# Nanobody design against a Pacearchaeota glutaredoxin domain-containing protein

A phenylalanine on a loop, next to a strand whose backbone was open to pairing, marked the site studied here. The target was a glutaredoxin domain-containing protein from Candidatus Pacearchaeota, possibly a single domain of it, and the binder was a nanobody (VHH). All structures and effects were computed, and none was measured in an experiment.

Target sequence: MKIALYSIPNCIHAEAFKIFLKKNNLPHKEIKINNENIHELRKLSFQDKISILKVTKSHGITIFTGFNEYSLNLNIIEHIKKYNPKIRT

Starting nanobody: EVQLVESGGGLVQAGGSLGLSCSASGLIFPLSSSGWYRQAPGKQREFVARIKSDGSTNYADTVKGRFTISRDNAKNTVYLQMNSLKPEDTAVYYCSSVDQNDVYYWGQGTLVTVSS

Folding the sequences together gives this model.
């Protein structure tokens, strides 16, 4: 599982993603959005105002547009529990 | 956990037909909107077709009249029927769904090759 944060400057969703990832000991790559790469954000999420989290698994990709703890728990934490039961809750 | 699995890709001659399927799991599928995108070598991923939870559909102009999207909520599956295929339809076709929380899910893709 690979995690990439596409962070917009001064975005509260980007900070919420970082807090969630840190609390769960989930390493990630941060891609800071600027004028050169904002088109990548548009391709992934069809918008350019909200930070996204891109989660790549062997079976597919999940794009979270803005922070939603329920969706992150369902798609990340439950996945980790299934394939890595050593992770403490 | 949400998973999308595309199937039905392959090699077909121009003028032929091919049906794609996308099996979804872990979604509240009747509340989701689903679609197909494609990416040809060296090109950007482009929209092909979408079906919303209410059954309404949208198509890219390049596929209108040739492609039909449909869904079966009982089977958690979205379909793309492709008729009158052209070599320019050659691409990896990706299934996508969006849930009620604006989470986008993408499959791994299925390759469609249309030979002349």
């Amino acid at each position: 599982m690979k995690i990439a944060l596409y962070s917009i400057p001064n975005c509260i969703h980007a900070e919420a993603f970082k807090i969630f990832l840190k609390k769960n000991n989930l390493p990630h790559k941060e891609i800071k959005i600027n004028n050169e790469n904002i088109h990548e954000l548009r391709k992934l999420s069809f918008q350019d105002k909200i930070s996204i989290l891109k989660v790549t698994k062997s079976h597919g990709i999940t794009i979270f547009t803005g922070f939603n703890e329920y969706s992150l728990n369902l798609n990340i934490i439950e996945h980790i529990k299934k394939y890595n039961p050593k992770i403490r809750t | 956990e949400v998973q999308l699995v595309e199937s039905g890709g392959g090699l077909v001659q121009a003028g032929g037909s091919l049906g794609l399927s996308c099996s979804a799991s872990g979604l509240i599928f009747p509340l989701s909107s689903s679609g197909w995108y494609r990416q040809a070598p060296g090109k950007q991923r482009e929209f092909v077709a979408r079906i919303k939870s209410d059954g309404s559909t949208n198509y890219a102009d390049t596929v209108k009249g040739r492609f039909t999207i449909s869904r079966d909520n009982a089977k958690n599956t979205v379909y793309l029927q492709m008729n009158s295929l052209k070599p320019e339809d050659t691409a990896v076709y990706y299934c996508s769904s969006v849930d009620q929380n604006d989470v986008y899910y993408w499959g791994q893709g299925t390759l469609v090759t249309v030979s002349s």

Residues are numbered sequentially along each chain, without an antibody numbering scheme. In the starting model, nanobody Y104 and W106 made backbone hydrogen bonds with I63 and I61 of the target strand. Both also joined nanobody Y37 in packing against the target's loop phenylalanine, F46. Elsewhere in CDR3, N101 reached target N68 and S71, V103 rested on target F64, and Y105 met target T62 and N75. In the framework, E1 formed a salt bridge with target K57, while E1, Q3 and Q108 gathered around target H59.

Every edit was made in the nanobody. Each design was built on and compared with the template, meaning the best design up to that point.

## 1. N101→P + V103→A + Y104→D

Three CDR3 residues changed together. N101 had touched target N68 and hydrogen-bonded to S71, V103 had lain against target F64, and Y104 had packed against target F46 while pairing with the I63 backbone. This design was predicted to bind worse, and the starting nanobody remained the template. No reliable binding pose emerged. Lost nonpolar surface or the backbone constraint of proline could have contributed, but the effects could not be separated.

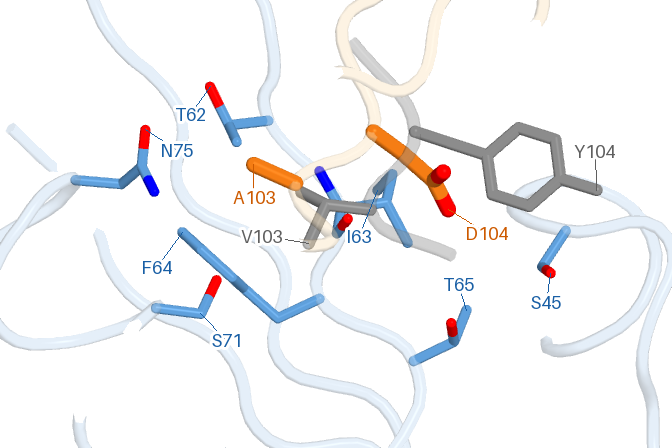
Y104→D and V103→A are shown with old side chains in gray, new ones in orange, and target residues including I63, F64 and T65 in blue. Dashes in these pictures mark polar contacts in a single prediction; some don't hold up in repeat predictions, and the text doesn't count them.

## 2. V98→L

V98, near the start of CDR3, had no stable contact with the target. Lengthening it to leucine was expected to enhance affinity greatly, and this design became the template. L98 made no lasting contact either, but nanobody D102 gained backbone hydrogen bonding with target T65, extending the pairing along the strand. The larger side chain may have acted from within the nanobody, supporting a loop shape suited to that pairing.

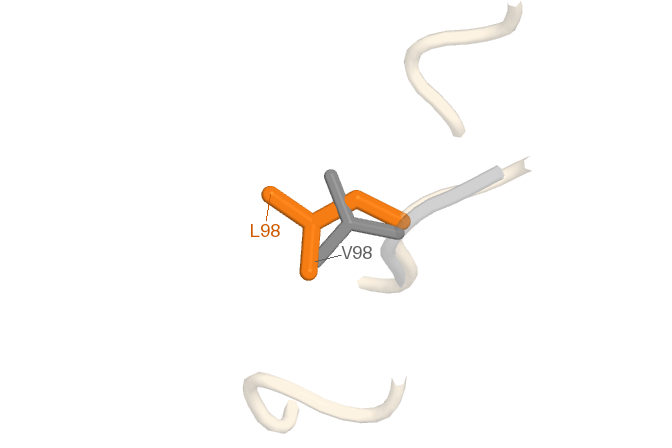
V98→L is shown with no target residue close enough to draw.

## 3. Y104→T

In the new template, Y104 of CDR3 lay against target S45, F46 and I63 and paired with the I63 backbone. Threonine in its place was predicted to be very harmful and was not kept. The nanobody could no longer be placed with confidence. A short, branched side chain probably could not reproduce the fit of tyrosine between the target's loop and strand.

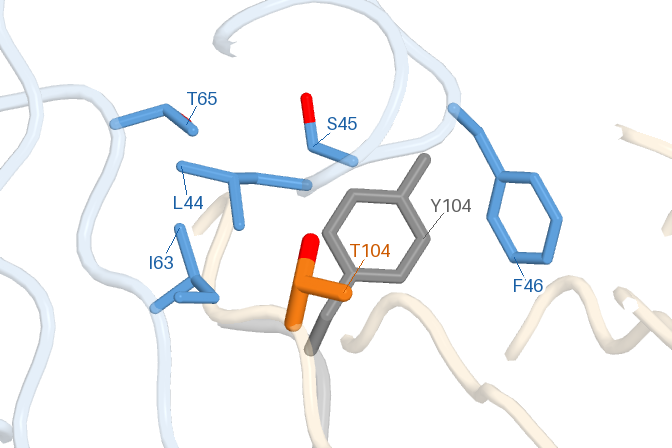
Y104→T is shown beside target L44, S45, F46, I63 and T65.

## 4. D54→G

This edit removed an acidic side chain from CDR2, where D54 had made no persistent target contact. The design was predicted to bind better and took over as the template. G54 did not engage the target either, so the contacts did not explain the gain. Removing a negative charge or relaxing a tight turn were both possible causes.

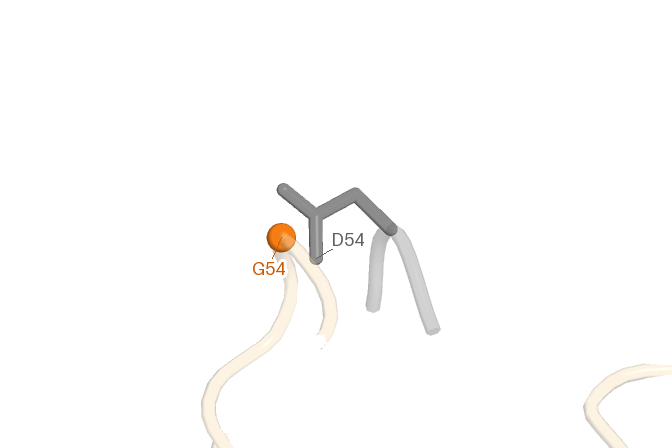
D54→G is shown without target residues, none being within drawing range.

## 5. Q100→G

Q100 sat in CDR3 without steadily touching the target. Trimming it to glycine was predicted to be harmless but of no clear benefit, so the template kept glutamine. G100 likewise formed no regular contact, suggesting that this side chain did little for the interface.

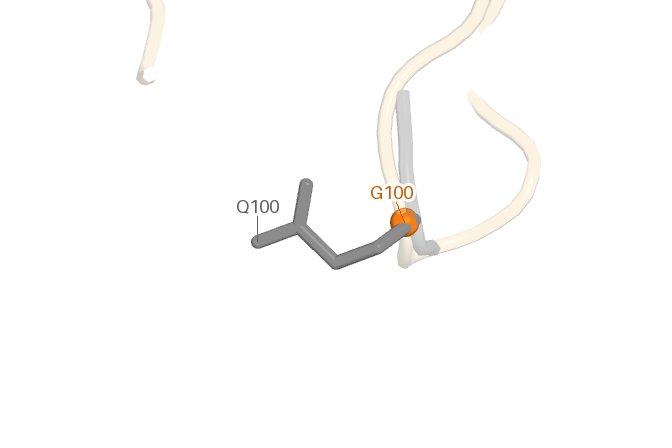
Q100→G appears with no target residue near enough to include.

## 6. V103→L

V103 of CDR3 rested on target F64, and leucine offered a longer side chain of similar hydrophobicity. The edit was expected to reduce affinity sharply and was dropped. The resulting pose was too uncertain for contacts to be assigned. Valine branches next to the backbone and favors extended strands, so its shape may have suited this paired segment in a way that hydrophobicity alone could not.

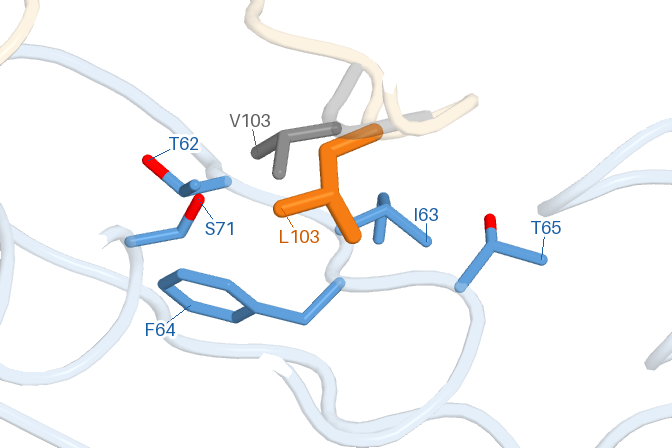
V103→L is laid onto the earlier design's pose, near target T62, I63, F64, T65 and S71.

## 7. N101→Y + D102→E + Y104→K

Before these CDR3 edits, N101 met target N68 and S71, D102 bonded through its backbone to target T65, and Y104 contacted target S45, F46 and I63. The combination was predicted to bind much worse, leaving the template unchanged. No dependable model of the complex was obtained. A flexible, charged lysine seemed a poor partner for target F46, although the other edits may have shared the blame.

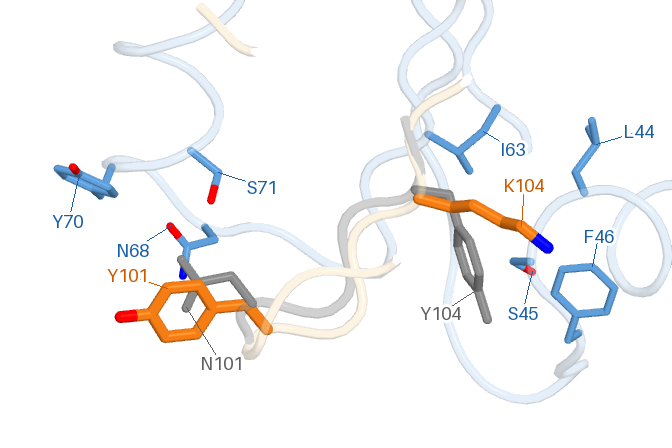
Y104→K and N101→Y are overlaid on the earlier design's pose, with target residues including F46, I63, N68 and S71.

## 8. Y104→F

This edit removed only the hydroxyl of Y104, keeping the ring that lay against target S45, F46 and I63. It was predicted to be severely harmful, and tyrosine stayed. The binding pose became uncertain, which suggested that an aromatic ring alone was insufficient. The hydroxyl may have helped orient the ring or suited a partly exposed setting, but the template's contacts showed no hydrogen bond from it that would explain the loss.

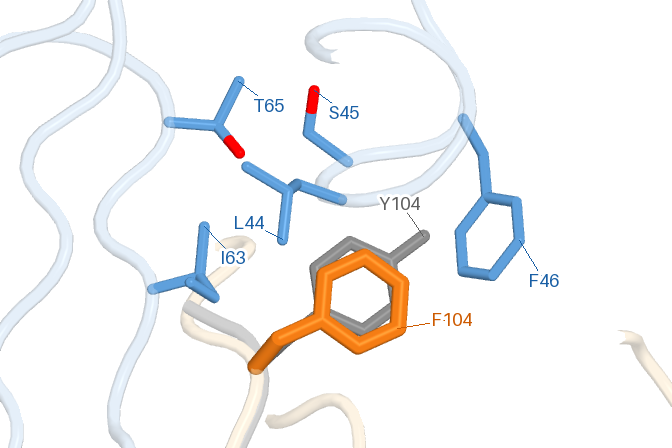
Y104→F is shown among target L44, S45, F46, I63 and T65.

## 9. I28→T + N58→Y + D102→L

One edit fell in each CDR. I28 in CDR1 and N58 in CDR2 had no sustained target contacts, while D102 in CDR3 held target T65 through its backbone. Together the edits were expected to enhance affinity, and all three entered the template.

T28 and its nanobody neighbor F29 now packed against target Y70 on a helix. L102 preserved the backbone bonding to target T65, and Y58 found no steady partner. In exchange, nanobody N101 lost its packing with target N68, nanobody Y104 its packing with target I63, and nanobody Y105 its hydrogen bond to target N75. The new CDR1 contact may have helped offset those losses, but this design alone could not assign credit to any one edit.

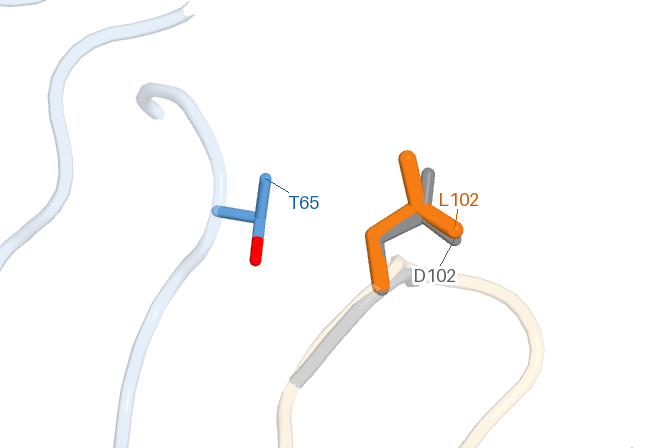
D102→L is shown next to target T65.

## 10. S33→E

S33 in CDR1 had no consistent contact with the target, and glutamate added both length and negative charge. Affinity was expected to stay about the same, so the edit was not carried forward. E33 picked up no stable interaction, and its charge probably lay where the target had little influence on it.

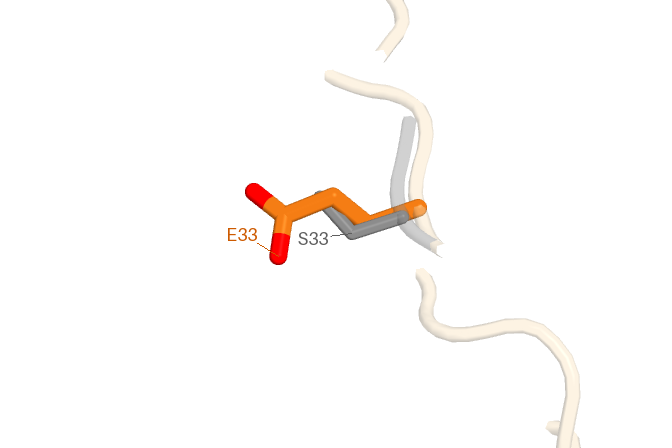
S33→E is pictured with the target too distant to draw.

## 11. L102→H + Y104→I + Y105→M

These edits ran along the paired stretch of CDR3. L102 had bonded to target T65, Y104 had covered target S45 and F46 while pairing with I63, and Y105 had leaned on target T62. The design was predicted to bind far worse and was set aside. It gave no trustworthy pose. Removing both aromatic side chains plausibly undermined packing on the two faces of the strand, though no single edit was isolated.

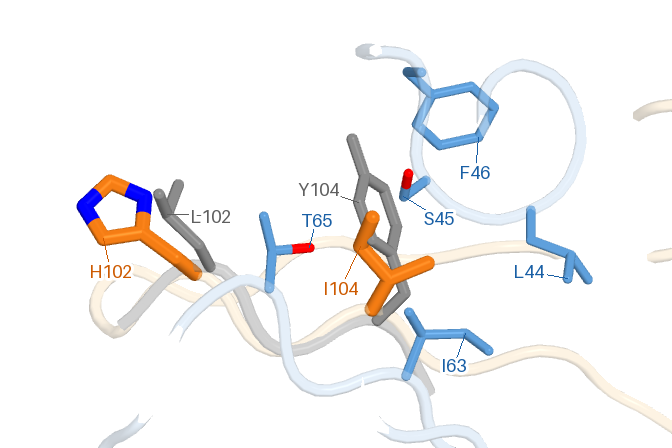
Y104→I and L102→H are shown with target L44, S45, F46, I63 and T65.

## 12. N101→Q + Y104→L + Y105→I

In the template's CDR3, N101 only grazed target T65, N68 and S71, whereas Y104 packed against target S45 and F46, and Y105 against target T62. Replacing all three was expected to reduce affinity substantially, and the template stood. The complex could not be modelled with confidence. Aliphatic side chains may have been poor substitutes for the flat, polar-tipped tyrosines, and the longer amide at position 101 could have added to the cost.

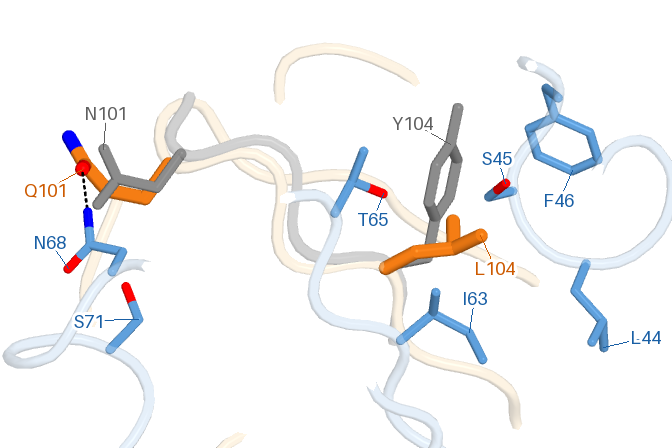
Y104→L and N101→Q are shown near target residues including S45, F46, N68 and S71.

## 13. G26→N + V103→N + Y104→F

G26 in CDR1 had no steady partner, while in CDR3, V103 touched target F64 and Y104 touched target S45 and F46. This set of edits was predicted to be highly harmful and was not retained. The nanobody's placement was unreliable. Y104→F had been unfavorable alone on an earlier template and might have sufficed here, while a polar asparagine facing target F64 was another plausible liability.

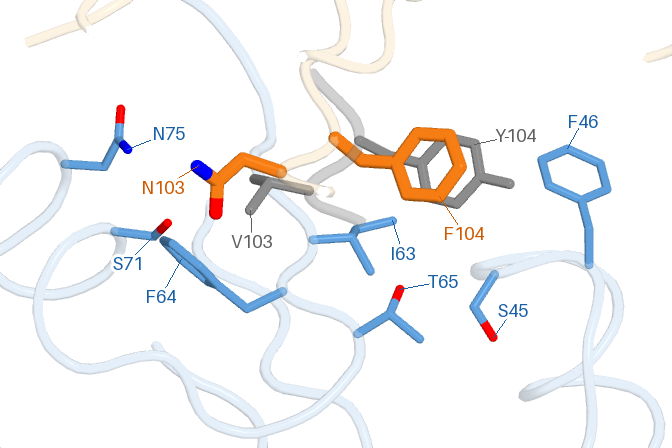
Y104→F and V103→N are placed on the earlier design's pose, beside target residues including S45, F46, I63 and F64.

## 14. N101→G

Here N101 changed alone, losing the side chain that brushed target T65, N68 and S71. The glycine design was predicted to bind much worse, so asparagine was kept. G101 had no stable target contact. The loss seemed large for such light interactions, so asparagine may also have helped maintain the shape of CDR3, which glycine would leave more flexible.

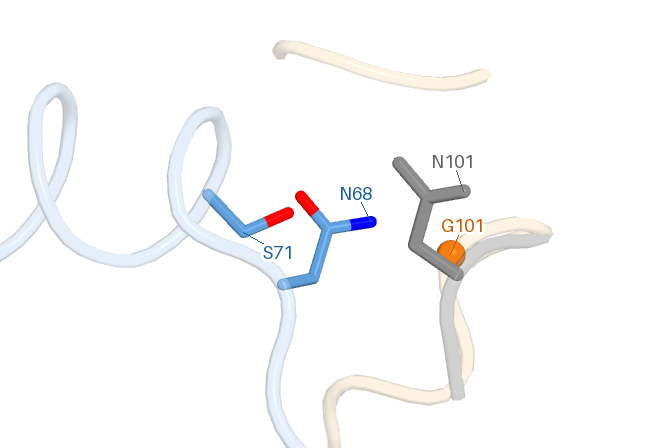
N101→G is shown near target N68 and S71.

## 15. L102→D

This edit restored the starting aspartate at a CDR3 position where leucine bonded to target T65 through its backbone. The reversal was expected to reduce affinity markedly, and L102 remained in the template. D102 kept the same backbone bonding. Elsewhere, nanobody Y104 regained its packing with target I63, while nanobody V2 lost a backbone hydrogen bond to target N75.

This comparison isolated a predicted advantage for leucine in this template, although the local contacts did not explain it. One possibility was that a charged side chain paid a higher price for shedding water near the interface.

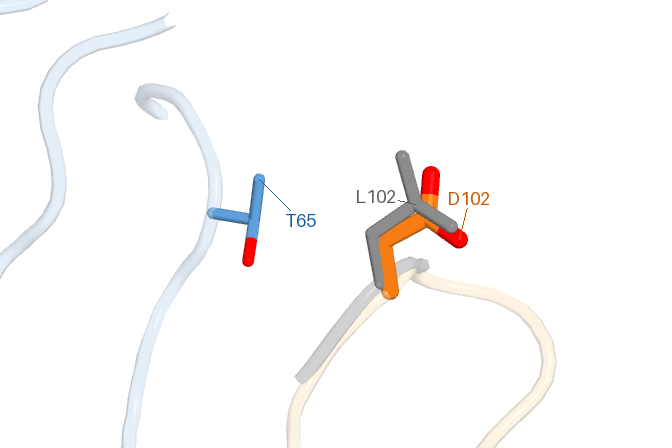
L102→D is shown alongside target T65.

## 16. Q100→G

Glycine again replaced Q100 of CDR3, now in a template carrying T28, Y58 and L102. The glutamine still had no lasting target contact. The design was predicted to bind about as well as the template and was not adopted. G100 gained no partner, and nanobody Y37 lost its packing against target F46, suggesting that this framework contact mattered little here.

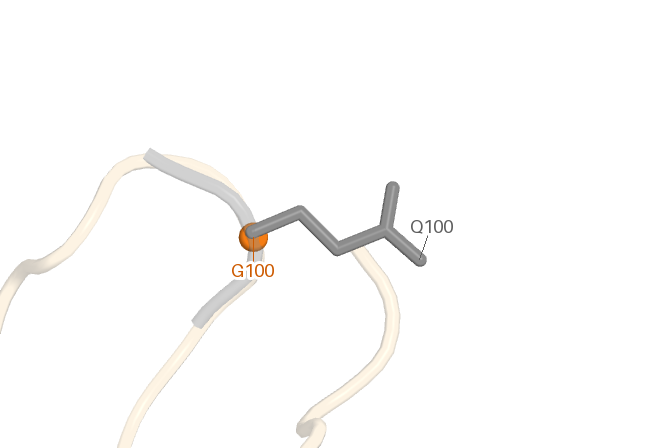
Q100→G is shown with no target residue in drawing range.

## 17. Y104→L

Leucine alone replaced Y104, which had packed against target S45 and F46 and paired with the I63 backbone. The edit was predicted to be very harmful, and the template was unchanged. No convincing pose was found. Taken with the threonine and phenylalanine designs, this suggested that the position needed the ring and hydroxyl of tyrosine together.

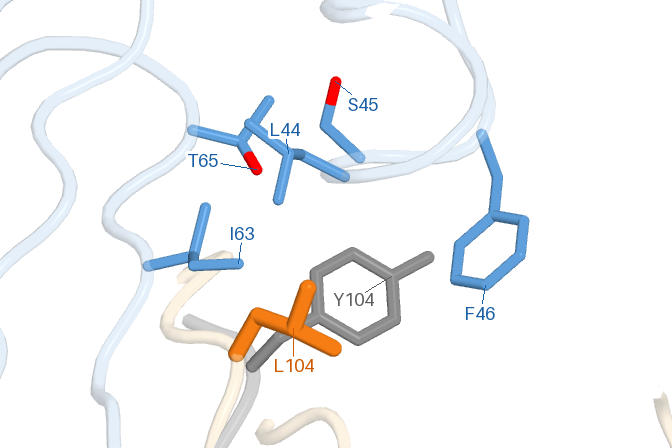
Y104→L is superimposed on the earlier design's pose, with target L44, S45, F46, I63 and T65.

## The final design and what the predictions favored

The best design overall was design 9, which carried I28→T + D54→G + N58→Y + V98→L + D102→L. It was predicted to bind far better than the starting nanobody, and its interface was modelled with confidence.

Final nanobody: EVQLVESGGGLVQAGGSLGLSCSASGLTFPLSSSGWYRQAPGKQREFVARIKSGGSTYYADTVKGRFTISRDNAKNTVYLQMNSLKPEDTAVYYCSSLDQNLVYYWGQGTLVTVSS

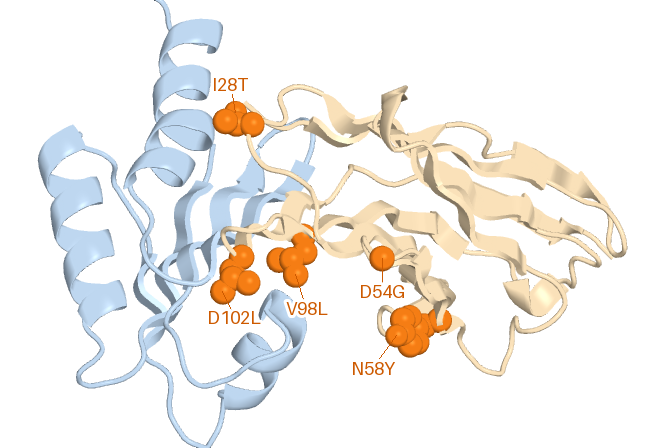
The whole final complex is shown with the target in pale blue, the nanobody in pale orange, and side chains that differ from the start as orange spheres.

The predictions favored a binder that paired with the target's exposed strand, with the backbones of nanobody L102, Y104 and W106 meeting target T65, I63 and I61, respectively. Along that nanobody segment they preferred tyrosine at 104 against target S45 and F46, compact valine at 103 against target F64, leucine over aspartate at 102, and asparagine over glycine at 101. Nanobody Y105 covered target T62 but was never edited alone.

Around this core, nanobody T28 and F29 met target Y70, nanobody E1 engaged target K57, H59 and H79, and nanobody V2 bonded to target N75. Nanobody Q3 and Q108 lay against the target loop containing H59. None of these contacts was tested individually. Away from direct contact, the predictions favored L98 and G54 in the nanobody and were indifferent to E33 and G100.

Above all, the predictions argued against replacing nanobody Y104, even with phenylalanine, since every design that did so was expected to bind worse. They also disfavored leucine at 103, glycine at 101 and a return to aspartate at 102. Every predicted gain left N101 and V103 through W106 of the nanobody intact and came from changing the residues that surrounded them or lay farther away.